# A nanobody against an FeS cluster biogenesis domain

The target was the FeS cluster biogenesis domain-containing protein from Candidatus Lokiarchaeota archaeon.

Target sequence: MSITLTKSAKTYIQEHRIDSLLLDVDTIQEGCTAIYSPNLTVISHSSNSYLGSDTKYAEIIERKNLKLYISNRFVDTFGPRNEFHLDLKGFFDKILTLTNIETKTKNICKV

Starting nanobody, numbered sequentially along the chain: EVQLVESGGGLVQAGGSLRLSCVASGITIETYWMAWYRQPPGNERDWVATINKGNLNYADSVKGRFTVSRDNAKNTLYLQMNSLEPEDTATYYCWDVKNNIWGQGTLVTVSS

Here is the predicted structure of the unmutated complex.
């Protein structure tokens, strides 16, 4: 399991002292069309404890001083992954972005 | 050395059931993120199901019909397939997600 950072993503993480990221799913619904996108957010390190067999996350991956928390919703939507490629994207507001997994579109009105 | 060996594939009629096995060596399957994938003839590999610790995840196309489980004493991953349909015809692979190790696969053929 590996996390690969572009130079800009690495610099951003270091400058903002980011130590924990949540990989989840952003959903946009327009009528019968749902668009699912990977979503990375900065989370608090102190609030994330595993307790026994009751697991809040599908997996936690560590790279040096960075932890990536993978949600069950991400795995339900995109399946399991063993590589995560992170980049810094955006024009005005810079955002950490997962670049090696494409968005998914589903018709939510069909059976 | 990590090795995964699938078995239990075969010919089954639509509506029938099969249980696939994936015997692991070189890892303790209890602590590893394990997955089932399938490759229909002439198509790409599709994710089917995954287990990691107590977390179970299924592709929409198999929810309610397939169940993933493991037997830690036998170091074996299982895929219980019920209500099989001809579109389930594929070679089924187990995958060690962490080490990126695939089995050689077991063929499942569902006839109408």
């Amino acid at each position: 399991m590996s996390i690969t950072l572009t130079k800009s993503a690495k610099t951003y993480i270091q400058e903002h002292r980011i130590d924990s990221l949540l990989l989840d799913v952003d959903t946009i619904q327009e009528g019968c069309t749902a668009i699912y996108s990977p979503n990375l957010t900065v989370i608090s390190h102190s609030s994330n404890s595993y307790l026994g067999s009751d697991t809040k996350y599908a997996e936690i991956i560590e790279r040096k001083n960075l932890k990536l928390y993978i949600s069950n919703r991400f795995v339900d939507t995109f399946g399991p992954r063993n590589e995560f490629h992170l980049d810094l994207k955006g024009f005005f507001d810079k955002i950490l972005t997962l670049t090696n997994i494409e968005t998914k579109t589903k018709n939510i009105c069909k059976v | 050395e990590v090795q995964l060996v699938e078995s239990g594939g075969g010919l089954v009629q639509a509506g029938g059931s099969l249980r696939l096995s994936c015997v692991a060596s070189g890892i303790t399957i209890e602590t590893y993120w394990m997955a089932w994938y399938r490759q229909p003839p002439g198509n790409e590999r599709d994710w089917v199901a995954t287990i990691n610790k107590g977390n179970l995840n299924y592709a929409d196309s198999v929810k309610g019909r397939f169940t993933v489980s493991r037997d830690n004493a036998k170091n074996t991953l299982y895929l219980q397939m019920n209500s099989l349909e001809p579109e389930d015809t594929a070679t089924y692979y187990c995958w060690d997600v962490k080490n990126n190790i695939w089995g050689q696969g077991t063929l499942v053929t569902v006839s109408s």

All structures and binding outcomes here were predicted by computation, and none has experimental support.

## Round 1: N55H

In the starting design, the first baseline, binder N55 in CDR2 hydrogen-bonded to the backbone of target Y57. Predicted affinity after N55H was reduced. No reliable binding arrangement emerged, perhaps because a histidine ring could not reproduce the amide's bonding geometry.

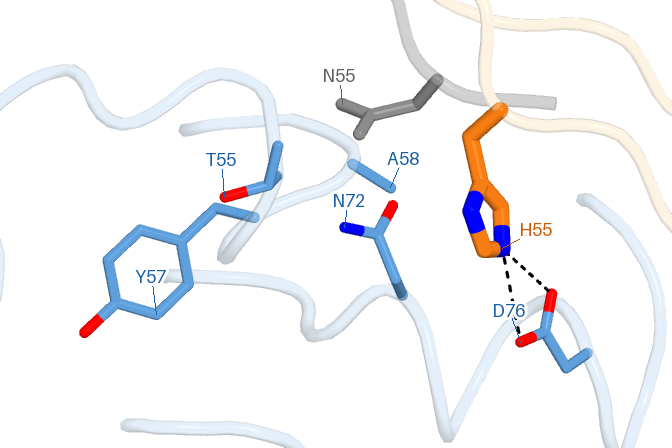
N55H near target T55, Y57 and A58, with the old side chain gray, the new one orange and target residues blue. The close-ups each come from a single predicted structure, whose polar contacts are dashed; the text counts only contacts that most of the models share.

## Round 2: N55M+N57K+V97R

Besides N55 and its backbone bond, this round replaced binder N57, which contacted target V75 and hydrogen-bonded to D76, and CDR3 residue V97, which rested on target P80 and N82. Modelled recognition of the target was much poorer, and the complex was uncertain. Lost hydrogen bonds or a bulky charge beside the proline could each have contributed.

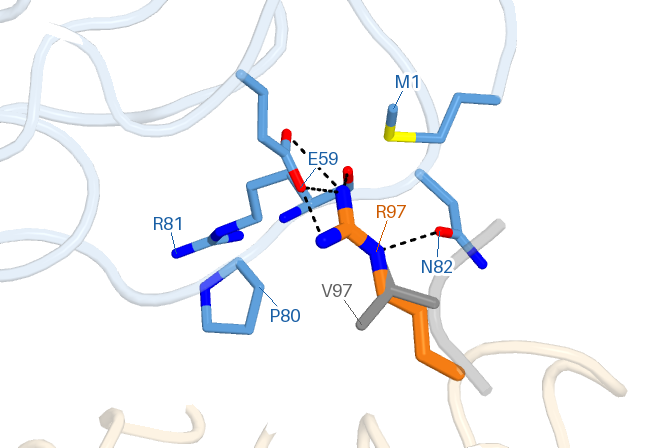
V97R near target M1, P80 and N82.

## Round 3: N57E+Y58G+V97I

Binder N57 bonded to target D76, Y58 only grazed that residue, and V97 lay against target P80 and N82. Calculations indicated that the combination strongly disfavored complex formation, leaving no dependable model. Glutamate may have repelled D76 and glycine may have loosened CDR2, but the effects could not be separated.

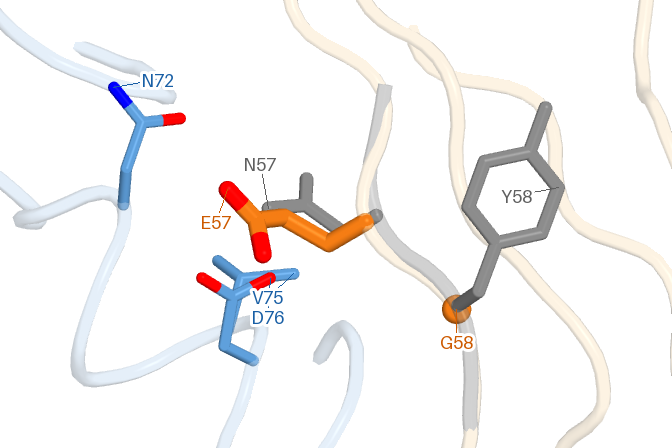
N57E+Y58G overlaid on the baseline pose, near target N72, V75 and D76.

## Round 4: K98Q

Binder K98 in CDR3 lay against target M1 and shared a main-chain hydrogen bond with it. The K98Q variant was expected to bind more tightly, and it became the baseline. Glutamine kept both interactions, so the contacts did not explain the gain. Removing a positive charge near the target's amino terminus may have helped.

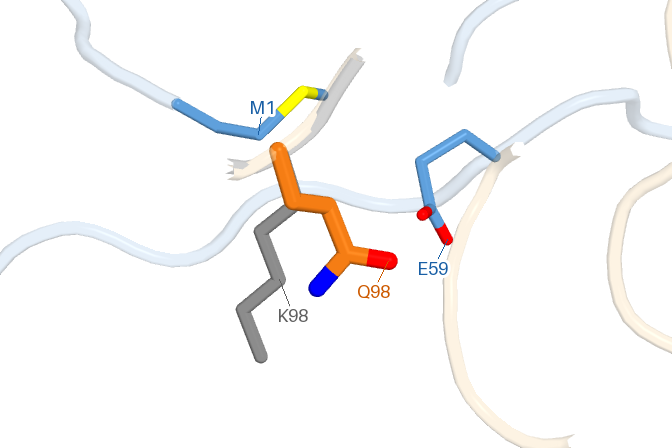
K98Q beside target M1 and E59.

## Round 5: V97N

Binder V97 covered target P80 and N82. Predicted affinity after V97N fell sharply, and the nanobody could not be placed with confidence. Asparagine is close to valine in size, but its amide probably paid for shedding water against a proline ring that offered no hydrogen bond in return.

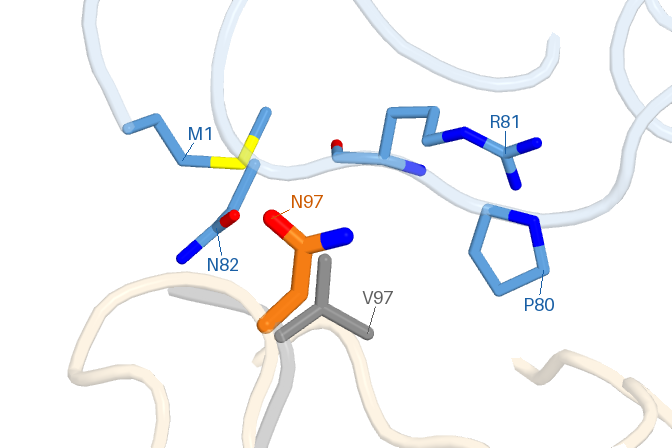
V97N overlaid on the baseline pose, near target M1, P80 and N82.

## Round 6: W95Y

Binder W95 in CDR3 also rested on target P80 and N82. In the W95Y variant, computed recognition was far poorer, with no well-defined complex. Aromatic character alone seemed insufficient, and the broader face of tryptophan may have been needed to cover this loop.

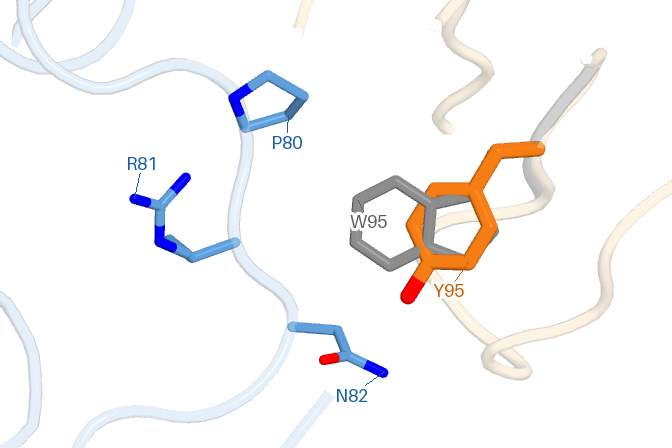
W95Y overlaid on the baseline pose, near target P80, R81 and N82.

## Round 7: T50S+V97Q

Binder T50 in CDR2 touched target P80, as did V97, which also reached N82. Calculations indicated that the pair strongly disfavored association, and no convincing arrangement was found. Serine removed a methyl group and glutamine added polarity, so either could have weakened the nonpolar enclosure of the proline.

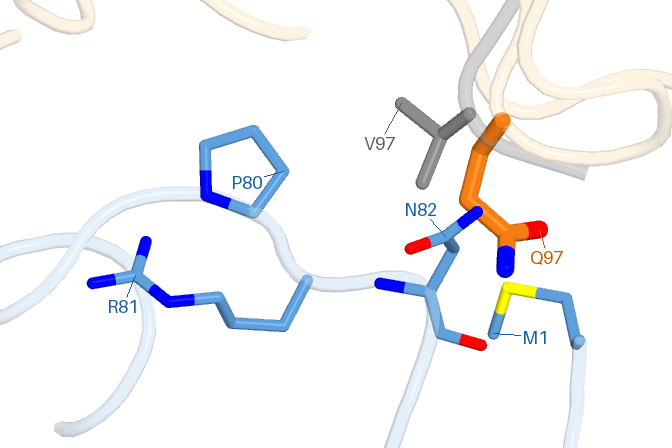
V97Q overlaid on the baseline pose, near target M1, P80 and N82.

## Round 8: K53T

Binder K53 in CDR2 had formed a salt bridge with target E59 in the starting design, but only brushed it in the current baseline. One would expect the K53T variant to bind more weakly. Threonine made no persistent target contact. Even a loosely placed lysine may have supplied useful attraction to the glutamate.

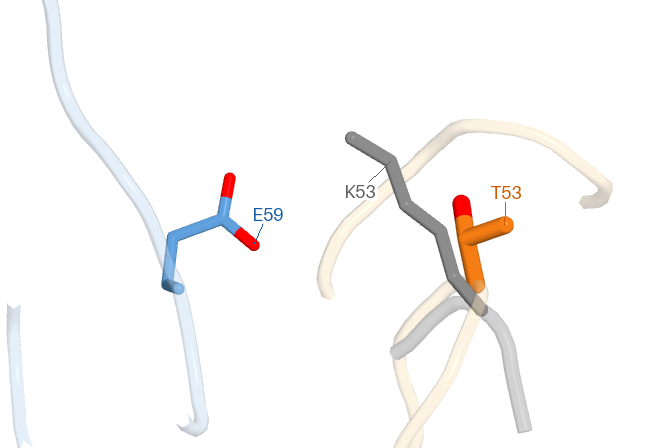
K53T near target E59.

## Round 9: N52T

Binder N52 in CDR2 hydrogen-bonded to target E59 and to the backbone of A58. Predicted affinity after N52T was greatly reduced, and the binding mode became uncertain. The shorter, branched threonine probably could not reach the same partners on this target strand.

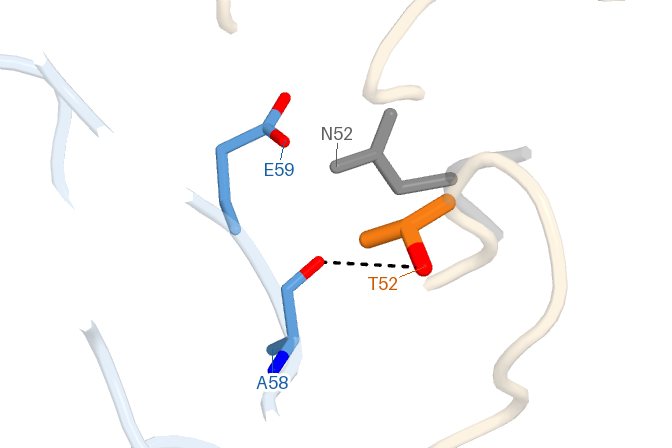
N52T beside target A58 and E59.

## Round 10: N57R

Binder N57 now hydrogen-bonded to target N72 and D76 and touched V75, all helical residues. In the N57R variant, modelled recognition was better, and it became the baseline.

Arginine lay along N72 and V75 and formed a salt bridge with D76. Its long stem and charged tip appeared to suit a helix presenting nonpolar surface beside an acid. Lysine had been tried here in round 2, but its companion changes prevented a fair comparison.

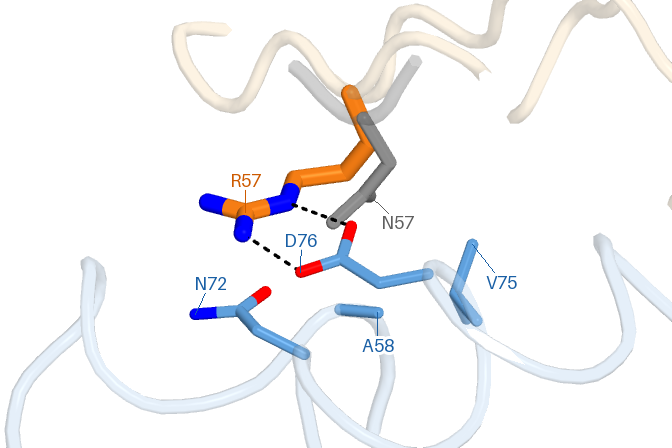
N57R against target N72, V75 and D76.

## Round 11: T31D+Q98N

Binder T31 in CDR1 had no lasting target contact, while Q98 touched target M1 and bonded to its backbone. Calculations indicated that the pair favored complex formation, and both changes entered the baseline.

D31 stayed clear of the target. N98 kept the main-chain bond but gave up the packing, and binder N55 lost its bond to target Y57. These contacts did not account for the improvement, and neither change could be credited alone.

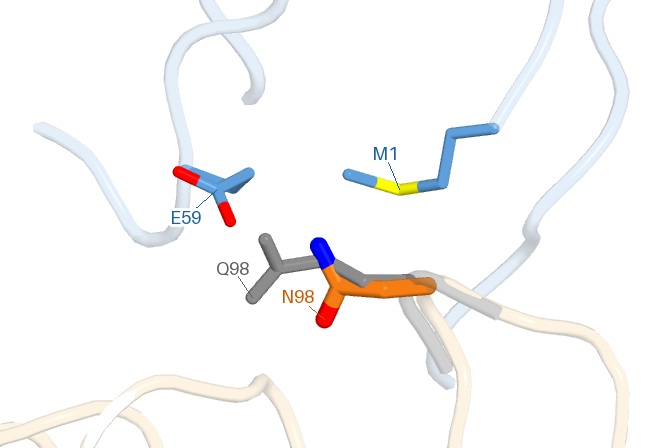
Q98N beside target M1 and E59.

## Round 12: V97I

Binder V97 still sat against target P80 and N82. The V97I variant was expected to bind far more weakly than the baseline. Isoleucine nevertheless kept those contacts and also reached target M1, so the contacts left the loss unexplained. An extra carbon may have been hard to accommodate in this particular background.

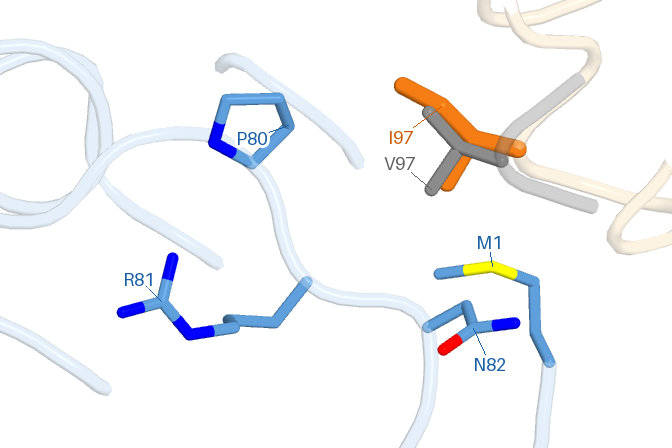
V97I among target M1, P80 and N82.

## Round 13: W33F+N100H

Binder W33 in CDR1 spanned target M1, E59, I70, V75 and P80, while N100 in CDR3 touched and hydrogen-bonded to target N82. Predicted affinity after the paired change dropped steeply, with no trustworthy complex. Phenylalanine may have underfilled the tryptophan's site, or histidine may have disturbed the bond to N82.

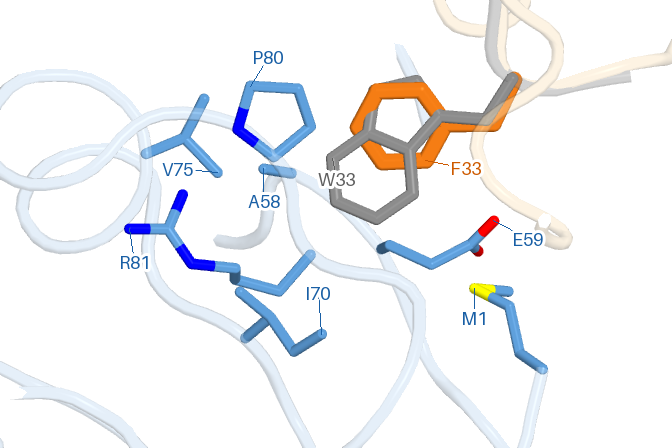
W33F overlaid on the baseline pose, among target M1, E59, I70, V75 and P80.

## Round 14: I29V+G54F+V97I

Binder I29 in CDR1 and G54 in CDR2 made no consistent target contact, while V97 met target P80 and N82. Computed recognition was better in this variant, which became the baseline.

V29 remained off the interface, F54 settled against target S53, and I97 added contact with M1. Binder N55 regained its bond to the target Y57 backbone and touched A58, while framework Y37 lost a bond to the target P80 backbone. Since V97I alone had been unfavorable, one or both companions apparently outweighed or relieved its cost. F54 was a plausible contributor, as it extended the interface, but it was not tested alone.

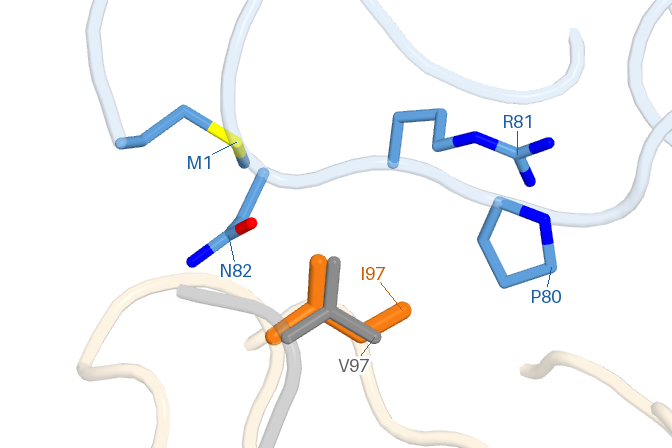
V97I with target M1, P80, R81 and N82.

## Round 15: W33L+R57N+I97N

Binder W33 covered the target patch around I70 and V75, R57 paired with target D76, and I97 touched target M1, P80 and N82. Calculations indicated that replacing them together strongly disfavored binding, and no credible arrangement remained. The variant gave up an aromatic face, a charge and a nonpolar side chain at once, so the cause could not be assigned.

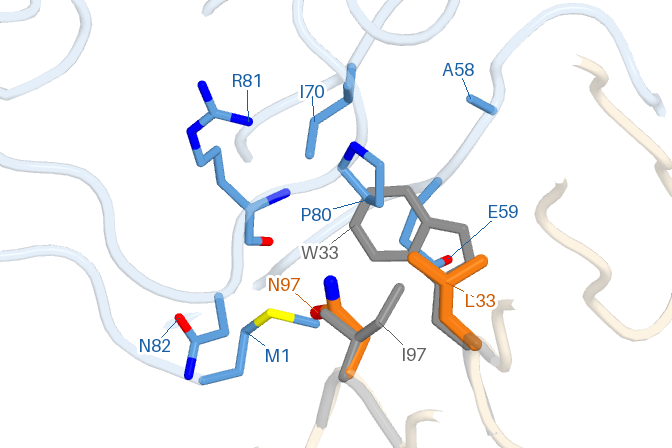
W33L+I97N overlaid on the baseline pose, near target M1, I70, P80 and N82.

## Round 16: D31T+F54G+N98K

Binder D31 lay off the interface, F54 touched target S53, and N98 bonded to the target M1 backbone. With their starting residues restored, the variant was expected to bind much more weakly.

K98 kept the backbone bond, packed against M1 and formed a salt bridge with target E59. Binder Y37 recovered its bond to target P80, and binder D60 paired with target K106. However, G54 no longer reached the target, and binder T50 and N55 lost their packing against target P80 and A58, respectively. The added salt bridges apparently did not compensate, and I97 may have been less well tolerated without F54.

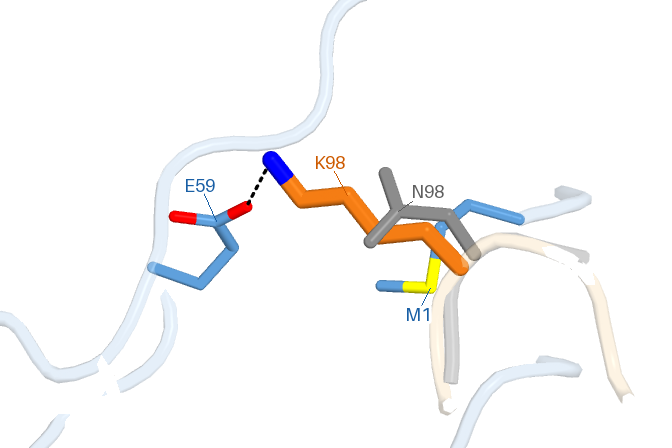
N98K beside target M1 and E59.

## Round 17: A35Q

Binder A35 in CDR1 made only glancing contact with target P80. Predicted affinity after A35Q was much lower, and the complex was poorly defined. The slight contact probably did not signal spare room, since a long polar side chain could have crowded the proline or the binder residues around it.

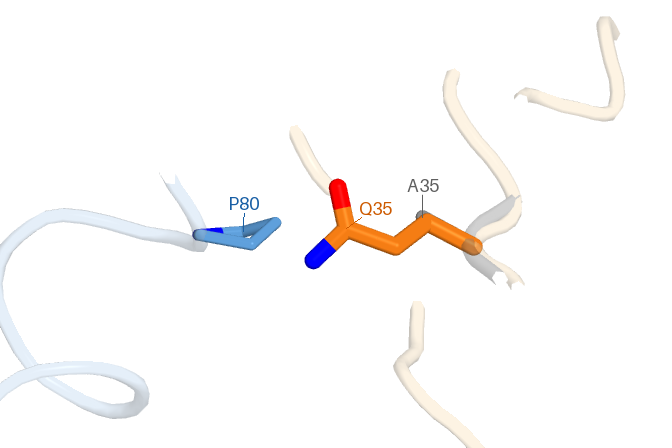
A35Q overlaid on the baseline pose, beside target P80.

## Round 18: F54G+R57N

Binder F54 rested on target S53, and R57 lay along target N72 and V75 while pairing with D76. Modelled recognition was far poorer after the double reversion, with no secure placement of the nanobody. The result was consistent with the value of arginine seen in round 10, although the simultaneous loss of phenylalanine may also have mattered.

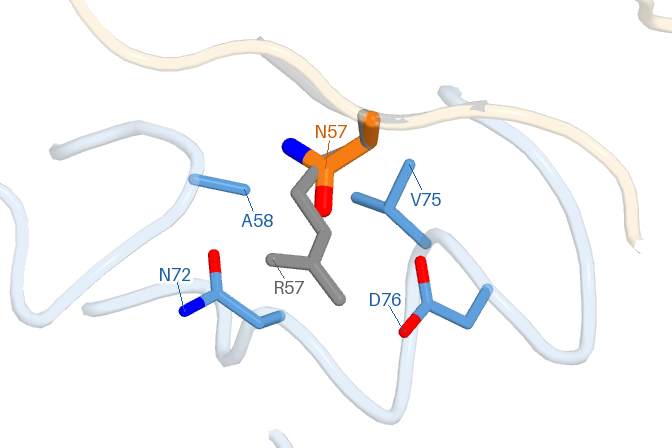
R57N overlaid on the baseline pose, near target N72, V75 and D76.

## The resulting design

The best design was the baseline from round 14, which differed from the start by I29V+T31D+G54F+N57R+V97I+K98N. It had a confidently modelled interface and was predicted to bind far better than the starting nanobody.

Final sequence: EVQLVESGGGLVQAGGSLRLSCVASGITVEDYWMAWYRQPPGNERDWVATINKFNLRYADSVKGRFTVSRDNAKNTLYLQMNSLEPEDTATYYCWDINNNIWGQGTLVTVSS

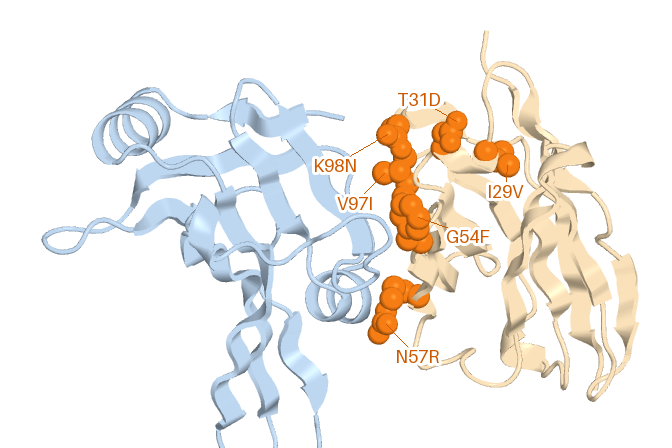
The final complex, with the target pale blue, the binder pale orange and side chains that differ from the start shown as orange spheres.

## What the target asks of a binder

The predictions favored a close, largely nonpolar enclosure of target P80, supplied by binder W33, Y37, W47, T50 and residue 97, with W95 and N100 against neighboring target N82. They supported keeping tryptophan at 95 and, less directly, at 33, along with a small residue at 35. Position 97 suited a branched hydrocarbon: valine, or isoleucine in the company of V29 and F54.

In CDR2, the calculations preferred asparagine at 52 and 55 for bonding to the target backbone, lysine at 53 near target E59, and arginine at 57 opposite target D76. Phenylalanine at 54 belonged to the best combination, though its separate contribution remained unknown. At 98, where the main chain bonded to target M1, neutral amides were favored over lysine.

The models argued against bulky or polar replacements at 35 and 97, smaller side chains in place of the tested tryptophans, and disturbance of the CDR2 asparagines at 52 and 55. They also cautioned against judging a change by added contacts alone, since extra packing and new salt bridges both appeared in variants predicted to bind much more weakly.